The target is the Par3/HAL N-terminal domain-containing protein from Pelagomonadales.

Target sequence: MLDVVVRDKCIKVSCGAATQRVKWLGHVGIARYDDKTYQGWKQLGVPTKITKADGVELDPGAVVREVLNDGDTVYVSHSLEPQDAERQD

Starting nanobody, numbered sequentially rather than by an antibody scheme: EVQLVESGGGLVRAGGSLRLSCAASLRYSSGIELTMGWFRQDPGKEREFVAAINFNIDRTSYPDSVKGRFTISKDNARNAVYLQMNNLKPEDTAVYYCAVRVIYPDSSGPLDYWGQGTQVTVSS

Predicted structure:
């Protein structure tokens, strides 16, 4: 279980065997940022940087189990800023 | 490529019920992010969100227009979703589309797949 921080939300993501790439965490965090439609990329776009709690930037192509441990936190930067998305539901 | 097969549409009187089904060729696994859902469209209008279920966290979502009347459910073994539509109204008349949104473990982003649609007609 990883904590994926996107803006003001901490999203808990289960990775199973953690064979996904780091970029997958970014896309999942952004998608779930909209907890009504699960289409958060409409507000935030794509992940642009994924950083550990210590400030180290992760390679988006790295395999999750090789660079992260259960209980770790990552921070996801995004390509778009929301405008009126909060008023649409 | 994901294939979607919708069924269950038809003609029903107001106040009645229908159950839509959508089977996907994609199997859920712990390596993907999977959301399935339903949208509907009247001629000349944009598709309207009707229901979604996130397979990873077992969460459902509905707009106010159908909340309390429609229920989405899933069958993990069949990679299928169902939409139970109760207390149907003439304004629910539309083509209903099944949608799949998936994020693969090494993909560059979400992929959307859509069914061909099934007609639901509610007569007054």

All structures and outcomes here are computed, and none has been checked by experiment.

## Variant 1: D106Y, S107N

Swapping in D106Y and S107N gives a large predicted loss in affinity against the incumbent, here the starting design. In the binder's CDR3, D106 makes a backbone hydrogen bond to target K23, and S107 grazes target K23 and H27. The variant cannot be placed reliably, so its contacts offer no explanation.

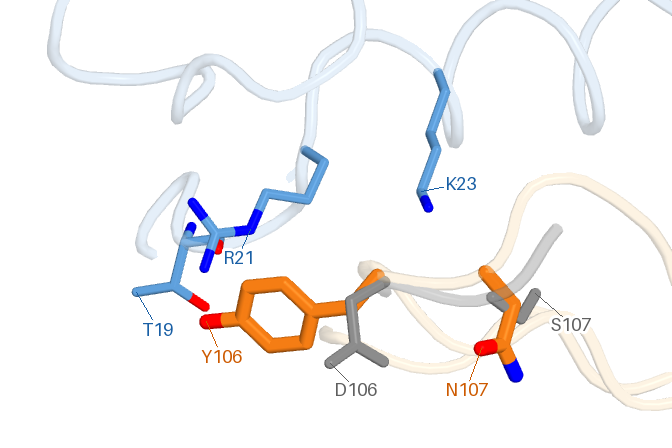
D106Y and S107N laid onto the earlier pose, with old side chains gray, new ones orange and target T19, R21 and K23 blue. Here and below, any dashes link polar atoms that lie close in one sampled model; the text follows the consensus of the predictions, so the two can differ.

## Variant 2: T35W, I103S, S107Y

Given T35W, I103S and S107Y, binding is expected to fall far short of the incumbent's. Binder I103 lies against target W24, H27 and V28, a largely nonpolar helical patch that serine would cover poorly. The bulky rings replacing lightly engaged T35 and S107 could also contribute, and no dependable pose emerges.

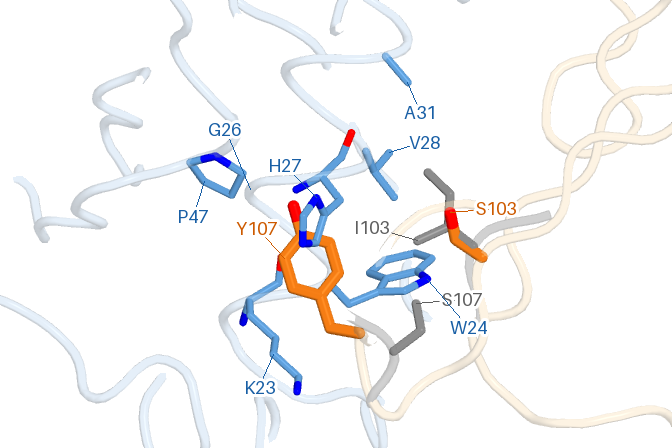
S107Y and I103S laid onto the earlier pose, near target K23, W24, H27 and V28.

## Variant 3: S30G, I57T

Together, S30G and I57T appear strongly detrimental to predicted binding. In CDR1, glycine keeps serine's backbone hydrogen bond to target Q20. In CDR2, threonine still brushes target R32 but no longer Y38. These small differences do not explain so large a drop.

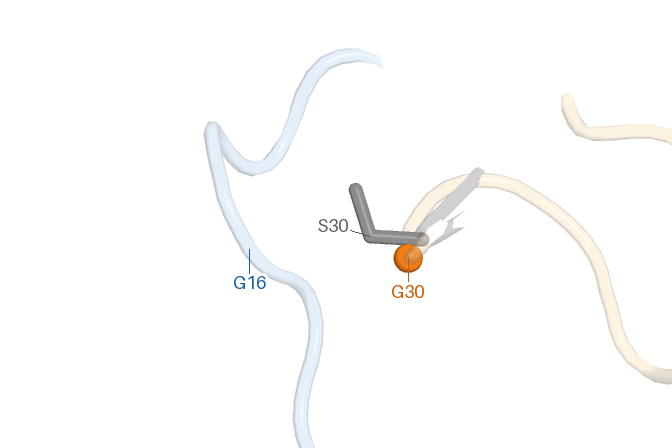
S30G, shown with target G16.

## Variant 4: G31N, S108T, L111Y

Relative to the incumbent, G31N, S108T and L111Y sharply lower modelled affinity. Binder G31 skims target Q20 and W24, S108 makes a backbone hydrogen bond to target H27, and L111 has no lasting contact. Each swap adds bulk, so crowding is plausible, but the new pose is too uncertain to tell.

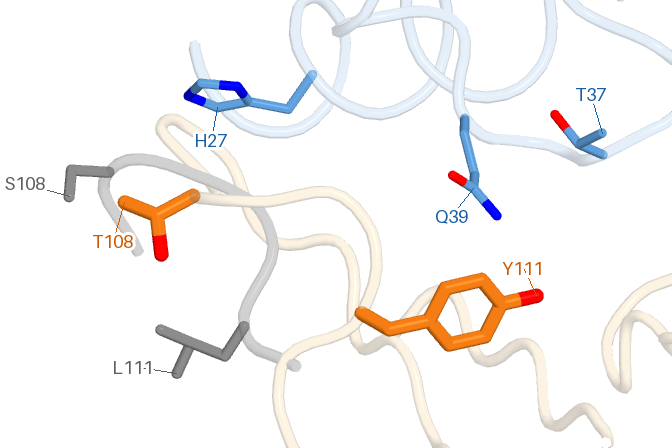
L111Y and S108T laid onto the earlier pose, with target H27, T37 and Q39.

## Variant 5: E33D, I103L, S108T

With E33D, I103L and S108T in place, the binder is predicted to underperform the incumbent badly. E33 in CDR1 rests on target V28 and forms a salt bridge with target R32. Aspartate keeps the charge with less reach, while leucine moves the branch of the side chain facing target W24. No reliable pose results, suggesting that even conservative swaps can upset the fit.

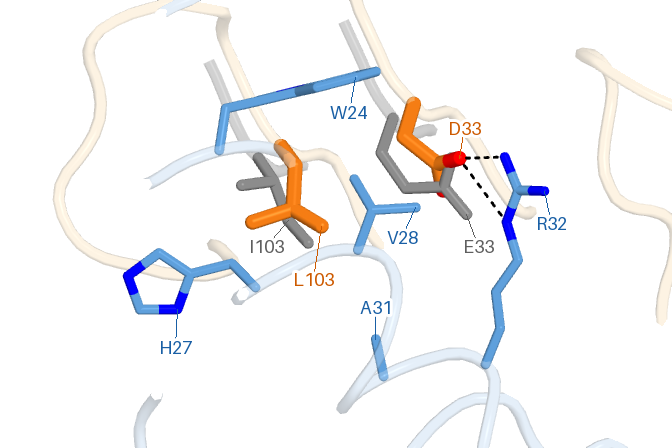
I103L and E33D beside target W24, H27, V28 and R32.

## Variant 6: R101H, I103M, D106W

Combining R101H, I103M and D106W gives essentially no change in predicted affinity, and the incumbent stays. Histidine inherits arginine's contacts with target Q39 and W41. Methionine retains the backbone bond to target W24 and packing against H27 and V28, though not against W24. Binder W106 makes no stable contact, and backbone bonds to target K23, Q20 and R21 disappear. The contacts do not show what offsets these losses.

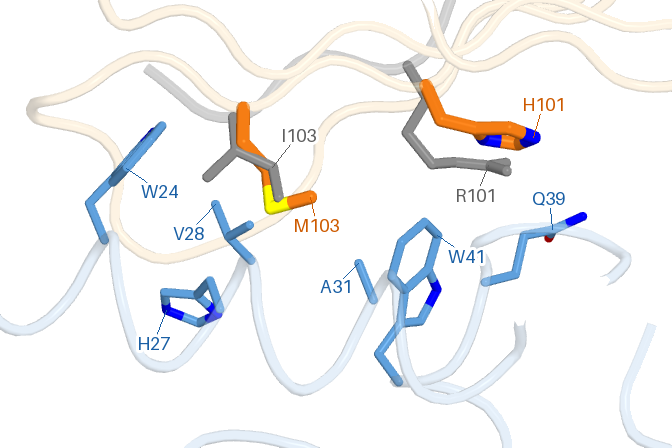
I103M and R101H with target W24, H27, V28, Q39 and W41.

## Variant 7: S30Y, D106N

Given S30Y and D106N, the variant is expected to bind far more weakly than the incumbent. The original residues make backbone bonds to target Q20 and K23 respectively, and their replacements cannot be positioned with confidence. Tyrosine is the bigger change and may crowd CDR1, though its effect is not isolated.

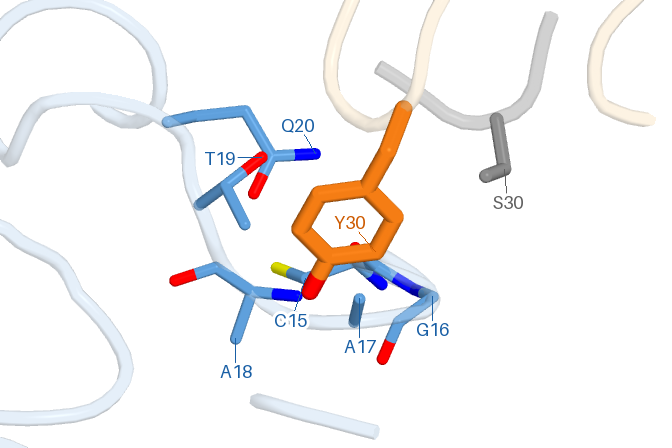
S30Y laid onto the earlier pose, beside target C15 through Q20.

## Variant 8: R101G, D106N, G109S

The CDR3 swaps R101G, D106N and G109S appear beneficial to modelled binding, and all pass into the new incumbent. Glycine gives up arginine's packing against target Q39 and W41, only grazing the latter. N106 trades the bond to target K23 for a light touch on R21, and position 109 still skims target H27.

The gains lie elsewhere: binder F39 meets target T37, P110 meets target H27, and D112 forms a salt bridge with target K42, although S30 loses its bond to target Q20. Removing the long arginine may let the loop resettle, but no swap can be credited alone.

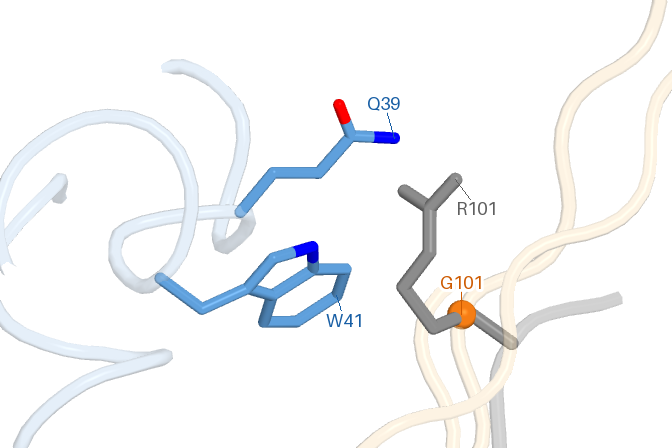
R101G beside target Q39 and W41.

## Variant 9: N106H, D112V

With the new incumbent as the baseline, N106H and D112V raise predicted affinity, and both are carried forward. Histidine lies against target R21 and hydrogen-bonds to it, where asparagine only brushed it. Valine forfeits the salt bridge to target K42 but keeps contact with W41, whose ring plausibly suits a nonpolar neighbor.

In the framework, Y62 gains a backbone bond to target K36, K67 brings a like charge near that same lysine, and F39 leaves target T37. Either swap could drive the net gain.

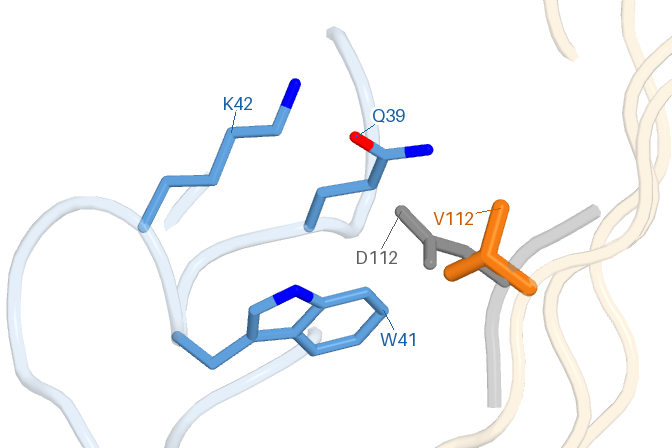
D112V with target Q39, W41 and K42.

## Variant 10: E33M, R59Y, P110N

Carrying E33M, R59Y and P110N, the binder is predicted to trail the incumbent by a wide margin. Methionine cannot form the salt bridge to target R32, and polar asparagine replaces a proline seated against target H27 and W41. Binder R59 only grazes target Y38, making the other swaps likelier causes, though the pose is unresolved.

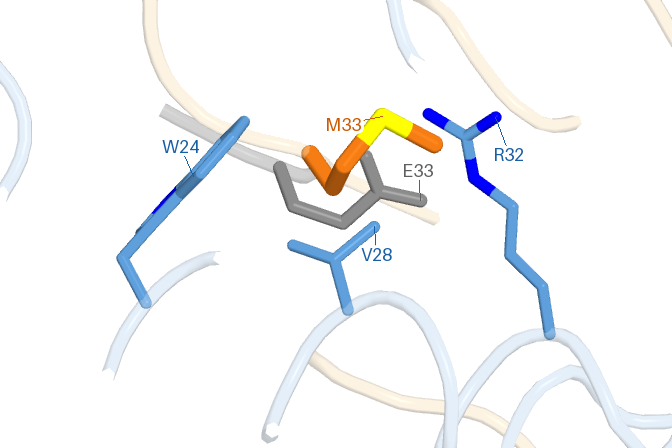
E33M laid onto the earlier pose, with target W24, V28 and R32.

## Variant 11: R59N, S61I, S108V

Introducing R59N, S61I and S108V brings a large loss in computed affinity. S61 in CDR2 sits against target K36 and hydrogen-bonds to its backbone, which an isoleucine side chain cannot do. The pose shifts, and none of the new residues holds a contact. Binder F49 and Y62 also lose target K36, and A52 loses target Y38.

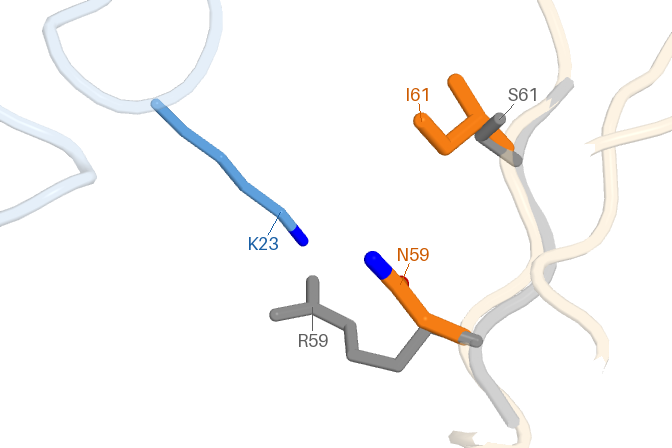
S61I and R59N, with the old binder laid onto the new pose and target K23 drawn.

## Variant 12: G31D, E33L

Given G31D and E33L, binding is expected to fall far below the incumbent's. Binder G31 now makes a backbone bond to target W24, and E33 pairs with target R32. The variant has no trustworthy pose. An acid at 31 apparently cannot stand in for the one removed, and may itself crowd the loop.

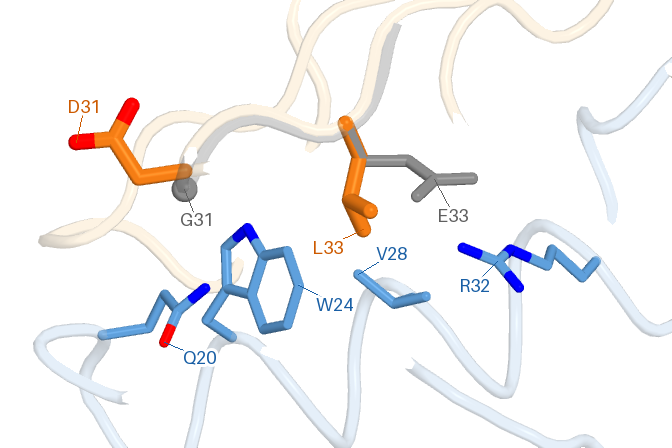
E33L and G31D laid onto the earlier pose, with target Q20, W24, V28 and R32.

## Variant 13: A52V, S61D, I103F

As a set, A52V, S61D and I103F appear highly detrimental to predicted binding. Binder A52 meets target Y38, S61 meets target K36, and I103 covers the target's W24 patch. Each swap enlarges an already engaged side chain, so overfilling is a reasonable inference, without a dependable pose to confirm it.

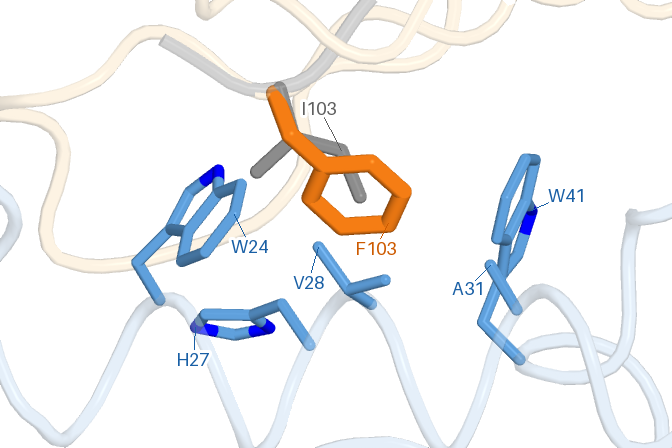
I103F among target W24, H27, V28, A31 and W41.

## Variant 14: E33D, T35Y

Against the incumbent, E33D and T35Y greatly lower modelled affinity. The shorter acid may struggle to reach target R32, while tyrosine adds a large ring where T35 already rests on target Y38. The placement is uncertain, and either CDR1 swap could be responsible.

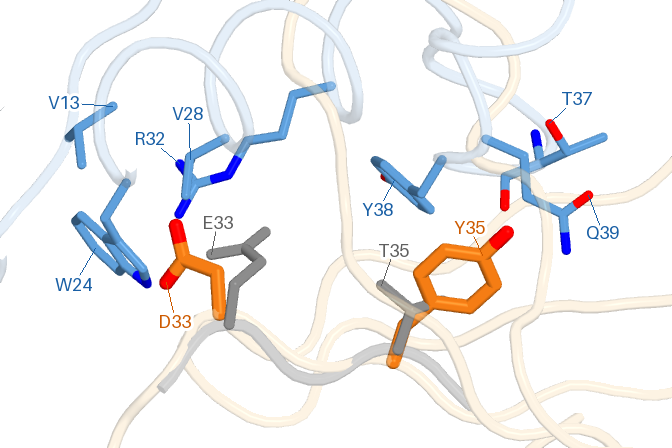
E33D and T35Y laid onto the earlier pose, near target V28, R32 and Y38.

## Variant 15: E33L, S61Y

With E33L and S61Y in place, the binder is expected to underperform the incumbent severely. Leucine removes the charge facing target R32, and tyrosine probably holds its hydroxyl too far out to copy serine's bond to target K36. No clear pose emerges.

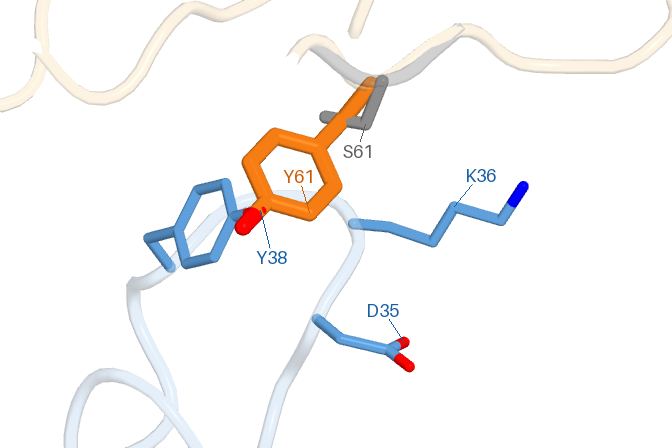
S61Y laid onto the earlier pose, with target D35, K36 and Y38.

## Variant 16: R59K, Y104T

Pairing R59K with Y104T gives a predicted loss in affinity, though a less severe one. Before and after, binder position 59 only brushes target Y38 and position 104 only brushes target W24, so the contacts leave the decline unexplained.

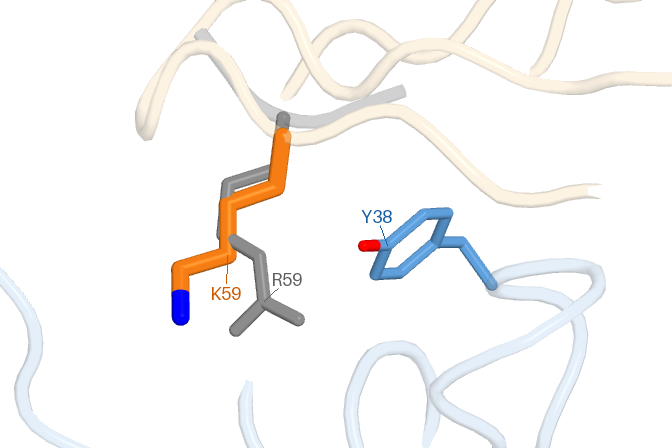
R59K beside target Y38.

## What the predictions favor

The best design is variant 9, which carries R101G, D106H, G109S and D112V relative to the start. It is predicted to bind far better than the starting nanobody, with a confidently modelled interface.

Final sequence: EVQLVESGGGLVRAGGSLRLSCAASLRYSSGIELTMGWFRQDPGKEREFVAAINFNIDRTSYPDSVKGRFTISKDNARNAVYLQMNNLKPEDTAVYYCAVGVIYPHSSSPLVYWGQGTQVTVSS

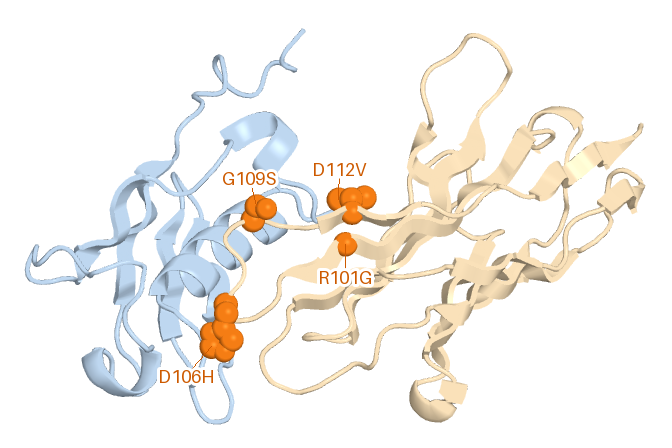
The final complex, with the target pale blue, the binder pale orange and side chains that differ from the start as orange spheres.

The predictions favor glutamate at binder position 33 for target R32, a medium-sized nonpolar residue at 103 for target W24, H27 and V28, and serine at 61 for target K36. Isoleucine is the best-supported choice at 103, with methionine tolerated in one combination. Compact T35, A52 and N54 meet target Y38, while G31, P105 and S108 supply backbone bonds.

CDR3 offers the room for change. The favored combination has small residues at 101 and 109, histidine at 106 against target R21, and nonpolar P110 and V112 against target W41.

The predictions discourage shortening or neutralizing E33, replacing S61 or S108, and adding bulk at binder positions 30, 31, 35 or 52. Every variant combines swaps, so these preferences for single positions remain inferences.